# Designing a nanobody against ribonuclease VapC

The target, ribonuclease VapC from Actinomycetes: MNFLFDTNVIAELTTRTKPDERVLAWFHSTPRPSRYVSVITIGEIEAGVAATPDSLRQARYAQALADVRHEYRSRIAVIGEPEAITYVAMHRRLKAAGTNIDPADALIAATALANDWTVATRNAKHFERTGASVVNPWDHAA

The starting nanobody: DVQLQASGGGSVQAGGSLRLSCVASQNNLEDFIGGWYRQVPGSQRERVALILFDATIFAGSVEGRFTISRDNAKNSIYLQMNNLKPEDSAVYYCRATNGKKYWGQGTQVTVSS

A model of the two together, with the target as the first chain:
Amino acid sequence: MNFLFDTNVIAELTTRTKPDERVLAWFHSTPRPSRYVSVITIGEIEAGVAATPDSLRQARYAQALADVRHEYRSRIAVIGEPEAITYVAMHRRLKAAGTNIDPADALIAATALANDWTVATRNAKHFERTGASVVNPWDHAA
Amino acid sequence: DVQLQASGGGSVQAGGSLRLSCVASQNNLEDFIGGWYRQVPGSQRERVALILFDATIFAGSVEGRFTISRDNAKNSIYLQMNNLKPEDSAVYYCRATNGKKYWGQGTQVTVSS
Repeated sequence: MNFLFDTNVIAELTTRTKPDERVLAWFHSTPRPSRYVSVITIGEIEAGVAATPDSLRQARYAQALADVRHEYRSRIAVIGEPEAITYVAMHRRLKAAGTNIDPADALIAATALANDWTVATRNAKHFERTGASVVNPWDHAA
Repeated sequence: DVQLQASGGGSVQAGGSLRLSCVASQNNLEDFIGGWYRQVPGSQRERVALILFDATIFAGSVEGRFTISRDNAKNSIYLQMNNLKPEDSAVYYCRATNGKKYWGQGTQVTVSS
């Protein structure tokens, strides 16, 4: 089973001095080769580093981003043609149903759907209508 | 609680055709993302075709030869496989997902040269 980590999961694991124990336990229960990060999450973390006002904290977060890029260098999921086809089809269905979804969440969900991966996220409700399989690491029994 | 029943596998000579069927146990397949995957021994399952909402996706190796369709009245997903090649030989699995993931049992496809 392969997992696509939402930004909040990566942020918990890489930017917290003491990450939530349930998230850590869940993370360690997954095989390293099964762990994927979306190119969208890389972009969101980059933007978050740039927006951090304290220079010491910004440097720390920039290092965390560098570590993420290194760790996931072969497991950064891109948005290619299958992901784009999936995104457009999913977005049209959600729009027809009157459901709003954040563009980043929609792209992450579409990536998971096209690859038959499970989204790991704190915000499982954001993905409810996408059809993606979802796990919340904060619900894991530590 | 959805169960998927896959059928239609068999042996065929290269250039031949087969039609795979996948029937869901519950009348709610229209909200599912459906698909077909295949596996040869020693390899991971690979995506062959997906049907998601009003779109379809195919593996490059089968594009133009395979088609996928859904009949919501029969709770069924079909894979029409034309111009079969020996490299298409595998166990084929149907797939449905609506947040939960469901697999059918495999059906063997064997293509002889």

The target site combines a largely nonpolar helical surface (Pro82 to Met90, Leu113 and Ala114), the charged Arg93 and Asp116, and a loop from Gly131 to Val134. Numbering is sequential along each chain, without an antibody scheme. All structures and binding effects here are computed, not measured. Every mutation is in the binder, and each variant is compared with the baseline, the best design so far.

## 1. Positions 31 and 54

Glutamate in place of Asp31, with tryptophan in place of Asp54, is a large predicted setback. Asp31 forms a salt bridge with target Arg93, while Asp54 grazes target Ala89 and Arg92. The variant has no reliable pose, and neither mutation can be blamed individually.

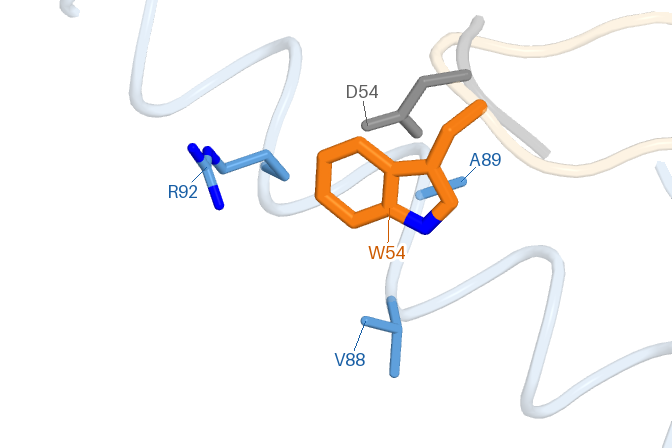
Tryptophan in place of Asp54 near target Val88, Ala89 and Arg92, with the old side chain gray, the new orange and target residues blue. Only one of the repeated predictions is pictured each time, with dashes for its possible hydrogen bonds; the description keeps to bonds found in a majority of the models.

## 2. Positions 98 and 100

With serines in place of Asn98 and Lys100, the modelled complex appears less stable. Before and after, these CDR3 positions only brush target Gly131 and Ser133 respectively, so the contacts leave the decline unexplained.

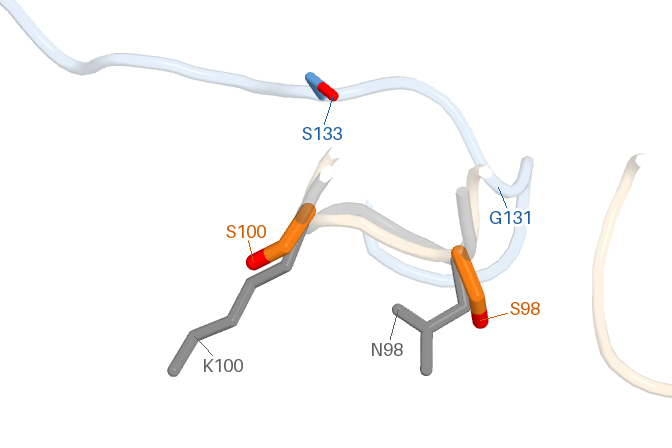
Serines in place of Asn98 and Lys100, with target Gly131 and Ser133.

## 3. Position 98

Arginine in place of Asn98 compromises predicted affinity. The slight contact with target Gly131 disappears, and the longer side chain finds no lasting partner. Binder Tyr37 and Arg95 gain contacts with target Asp116, apparently without compensating.

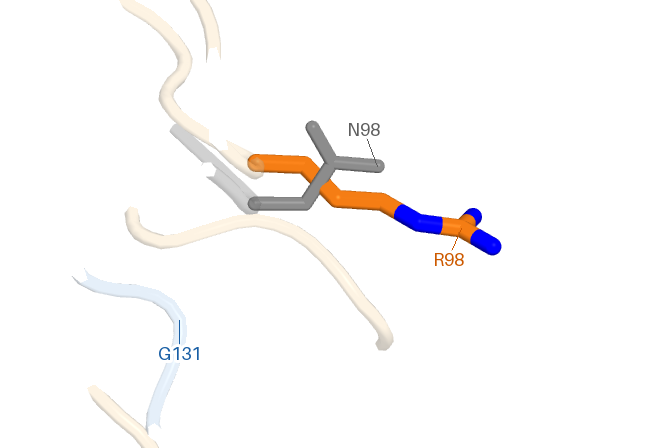
Arginine in place of Asn98, with target Gly131.

## 4. Positions 33 and 54

Leucine in place of Ile33, with glycine in place of Asp54, is computed to be detrimental. Leucine rests against target Leu113 as isoleucine does, while glycine loses the aspartate's marginal contacts. Altered branching or added CDR2 flexibility could be responsible.

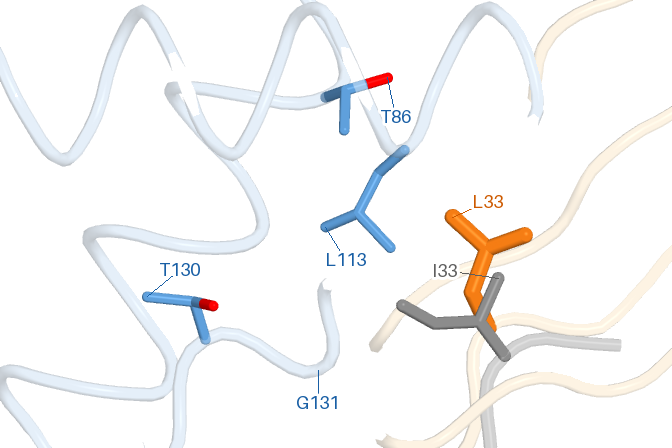
Leucine in place of Ile33, with target Thr86, Leu113, Thr130 and Gly131.

## 5. Position 95

Serine in place of Arg95 is a major predicted setback. Arginine forms a salt bridge from CDR3 to target Asp116, and serine has neither the charge nor the reach to replace it. The model finds no dependable pose, suggesting that this pairing anchors the binder.

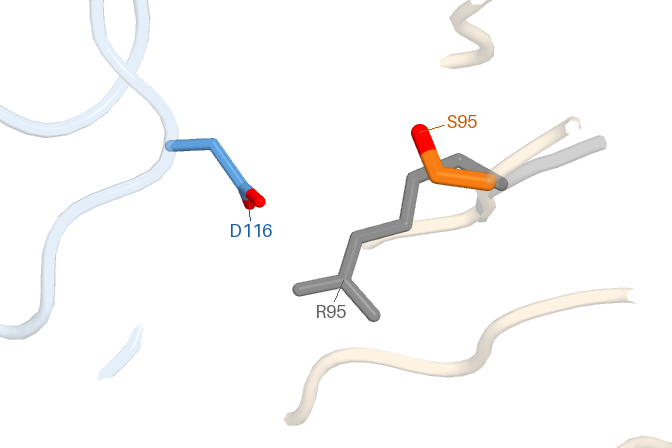
Serine in place of Arg95, with target Asp116.

## 6. Position 31

Carrying only glutamate in place of Asp31, the modelled complex appears about as stable as the baseline. The salt bridge to target Arg93 fades to a glancing contact, so it seems dispensable here. Variant 1's result therefore probably reflects Trp54 or the combination.

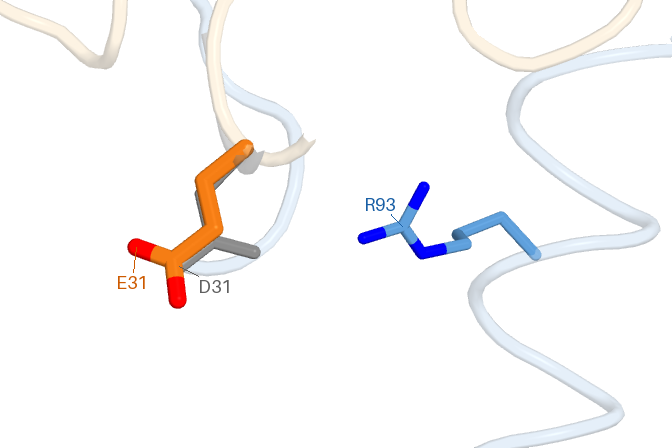
Glutamate in place of Asp31, with target Arg93.

## 7. Positions 53 and 101

Isoleucine in place of Phe53, with arginine in place of Lys101, severely compromises predicted affinity. The phenyl ring lies against target Ala89, Met90 and Arg93. The lysine forms a salt bridge with target Asp116, hydrogen-bonds to its backbone and to Thr118, and contacts Ser133. No credible pose remains; losing either the flat ring or the compact amine might explain why.

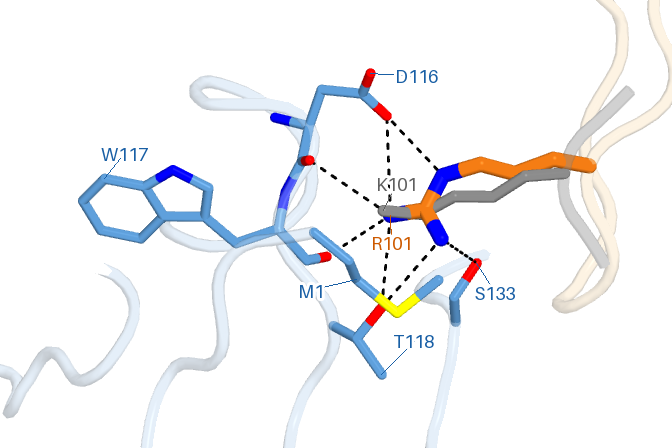
Arginine in place of Lys101, with target Asp116, Thr118 and Ser133.

## 8. Positions 54 and 56

Phenylalanine in place of Asp54, with valine in place of Thr56, is computed to be strongly detrimental. Both original residues are peripheral, with Thr56 just reaching target Ile85, yet the pose becomes uncertain. As in variant 1, an aromatic residue at 54 accompanies the decline, but it is never tested alone.

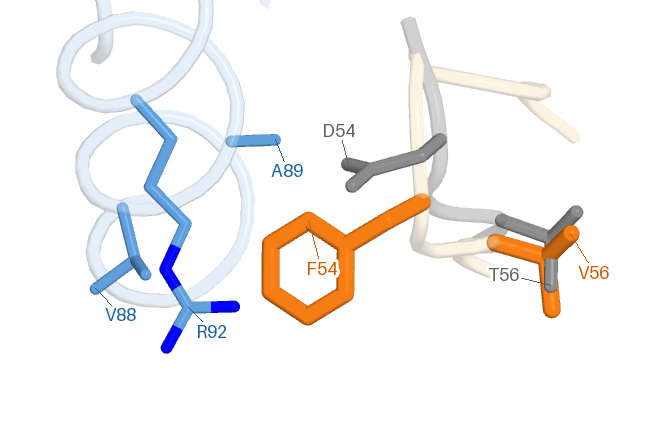
Phenylalanine and valine in place of Asp54 and Thr56, with target Val88, Ala89 and Arg92.

## 9. Position 99

Tyrosine in place of Gly99 is a large predicted setback. The glycine backbone hydrogen-bonds to target Gly131 and Ser133, and the variant has no trustworthy pose. A bulky ring plausibly prevents this close approach or disfavors the CDR3 conformation it requires.

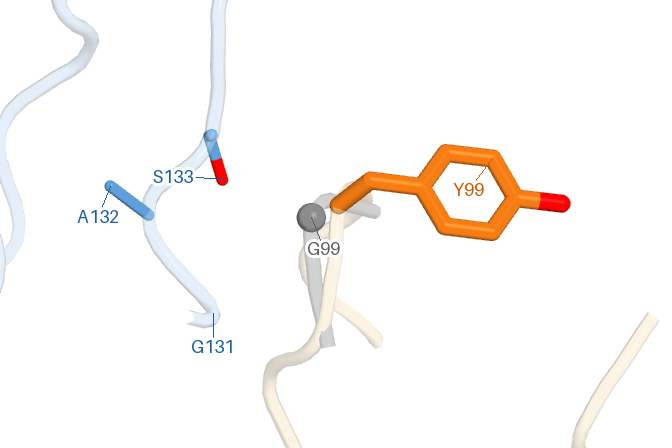
Tyrosine in place of Gly99, laid onto the baseline's pose, with target Gly131, Ala132 and Ser133.

## 10. Position 57

With methionine in place of Ile57, the modelled complex appears far less stable. Isoleucine in CDR2 sits against target Pro82 and Ile85, whereas the variant cannot be placed reliably. Methionine is also nonpolar, so its longer, more flexible, unbranched shape may be the problem.

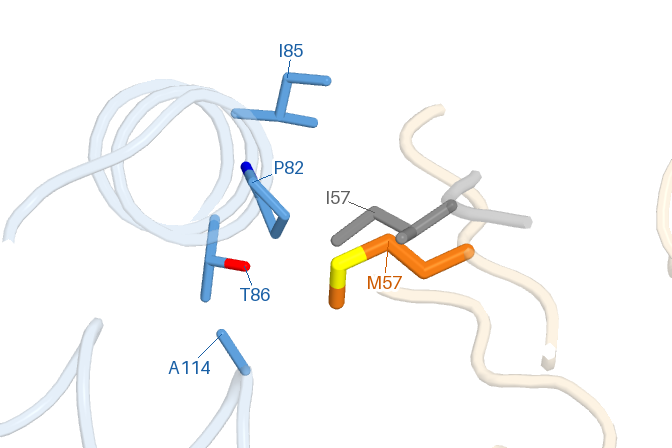
Methionine in place of Ile57, with target Pro82, Ile85, Thr86 and Ala114.

## 11. Position 33

Alanine in place of Ile33 greatly boosts predicted affinity and becomes the baseline. This CDR1 position switches from target Leu113 to Gly131, while binder Glu30 and Asp31 gain salt bridges to target Arg93 and Arg129 respectively. Binder Leu52, Phe53 and Ile57 lose contact with target Thr86, Ala89 and Ile85 respectively. Such widespread change suggests that removing bulk lets the nanobody settle differently, which leucine would not allow.

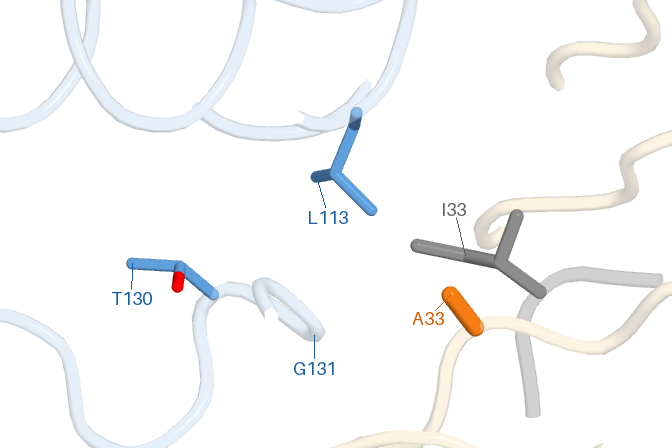
Alanine in place of Ile33, with target Leu113, Thr130 and Gly131.

## 12. Positions 31 and 53

Glutamine in place of Asp31, with tryptophan in place of Phe53, is computed to be highly detrimental. Neutral glutamine gives up the salt bridges to target Arg93 and Arg129, and binder Glu30 loses its own. Tryptophan adds target Ala89 and Leu113 to the ring's contacts with Met90 and Arg93, while binder Ala33 returns to Leu113. Together, the mutations seem to undo the resettling.

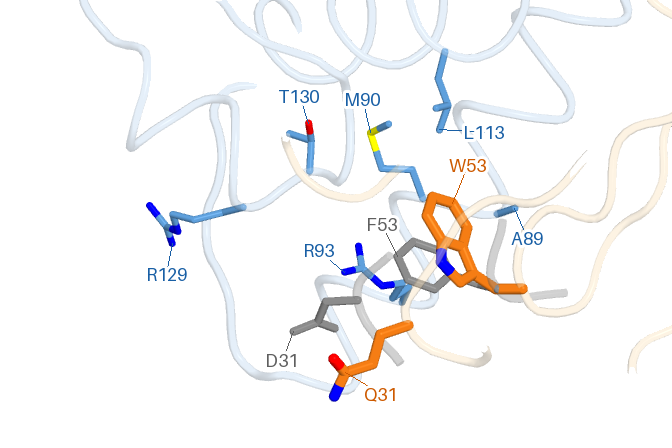
Tryptophan and glutamine in place of Phe53 and Asp31, with target Ala89, Met90, Arg93, Leu113 and Arg129.

## 13. Position 34

Tyrosine in place of Gly34 is predicted to be roughly neutral and is not kept. Neither residue has a persistent target contact, which may explain the tolerance. Binder Asp31 loses its packing against target Arg129, and binder Asn98 its hydrogen bond to target Gly131, at little apparent cost.

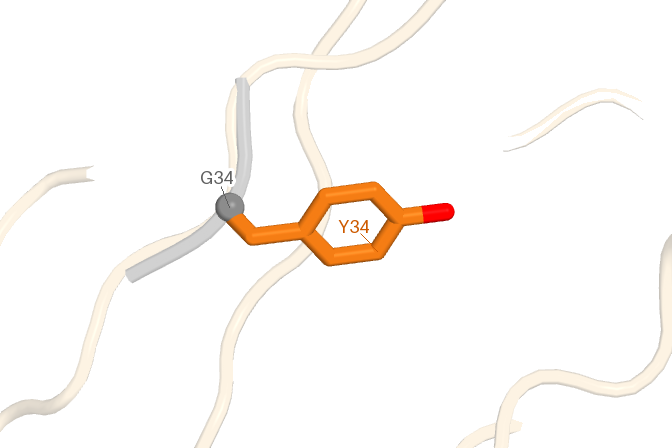
Tyrosine in place of Gly34, with no target residue close enough to draw.

## 14. Position 98

Carrying arginine in place of Asn98, the modelled complex appears about as stable as the baseline, which stands. Here asparagine hydrogen-bonds to the backbone of target Arg129 and Gly131, whereas arginine only skims that region. Binder Asp31 also loses target Arg129. The contacts do not explain the tolerance, but the contrast with variant 3 shows that a mutation's effect depends on its background.

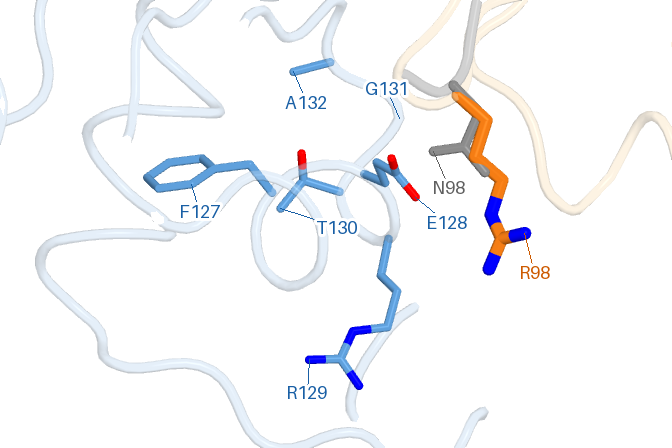
Arginine in place of Asn98, with target Phe127 through Ala132.

## 15. Positions 52 and 98

Valine in place of Leu52, with arginine in place of Asn98, sharply compromises predicted affinity. Leucine in CDR2 reaches target Met90 and Leu113; the shorter valine meets Thr86 instead. Arg98 makes only light contacts, and binder Glu30 and Asp31 lose their salt bridges to target Arg93 and Arg129 respectively. Since Arg98 alone is neutral, valine is the likely cause.

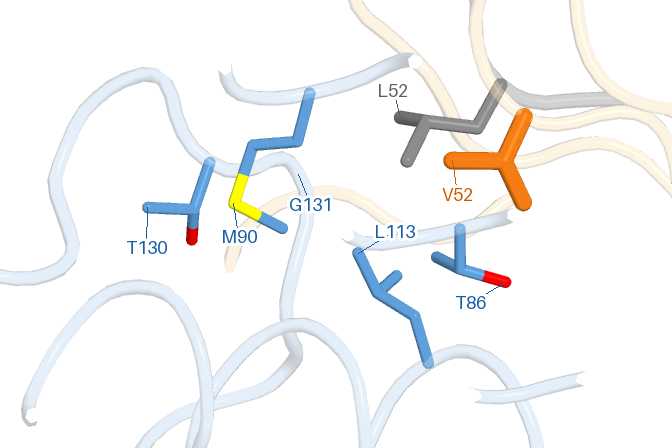
Valine in place of Leu52, with target Thr86, Met90 and Leu113.

## 16. Positions 57 and 98

Leucine in place of Ile57, with arginine in place of Asn98, is computed to be beneficial, and both are kept. Arg98 behaves much as in variant 14, again with binder Asp31 losing target Arg129, so the gain probably comes from leucine. It touches target Pro82 and Ala114 just as isoleucine does; a better fit is plausible, though the contacts do not show it.

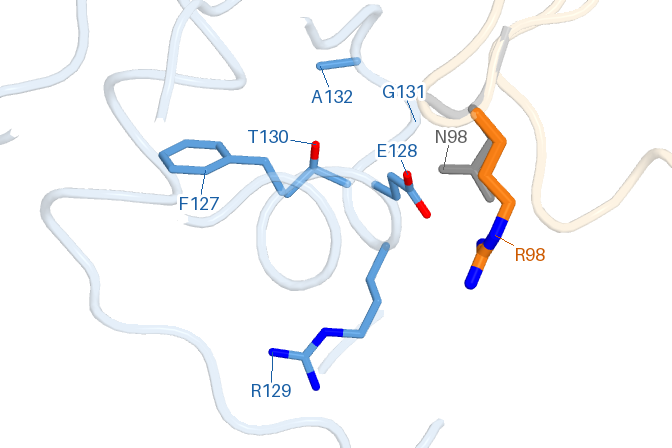
Arginine in place of Asn98, with target Glu128, Arg129, Gly131 and Ala132.

## What the predictions favor

The best design is variant 16, carrying Ala33, Leu57 and Arg98, with a confidently modelled interface and far better predicted binding than the start.

Its sequence: DVQLQASGGGSVQAGGSLRLSCVASQNNLEDFAGGWYRQVPGSQRERVALILFDATLFAGSVEGRFTISRDNAKNSIYLQMNNLKPEDSAVYYCRATRGKKYWGQGTQVTVSS

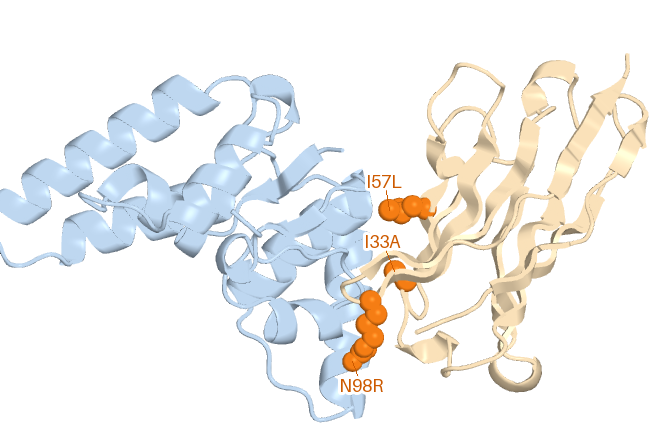
The final complex, with the target pale blue, the binder pale orange and side chains that differ from the start as orange spheres.

The predictions favor a small residue at binder position 33 and glycine at 99, whose backbone finally pairs with target Ala132 and Val134. Target Asp116 is best met by binder Arg95, supported by framework Tyr37 and Arg47. The helical surface suits Leu52, Phe53 and Leu57, a branched aliphatic residue on either side of an aromatic ring. Acidic Glu30 and Asp31 complement target Arg93, although the bridge from Asp31 seems dispensable in the starting design.

The models disfavor bulk at 33 or 99, serine at 95, methionine at 57 and probably valine at 52. Replacing Phe53, Asp54 or Lys101 also looks risky, though that evidence comes only from paired mutations.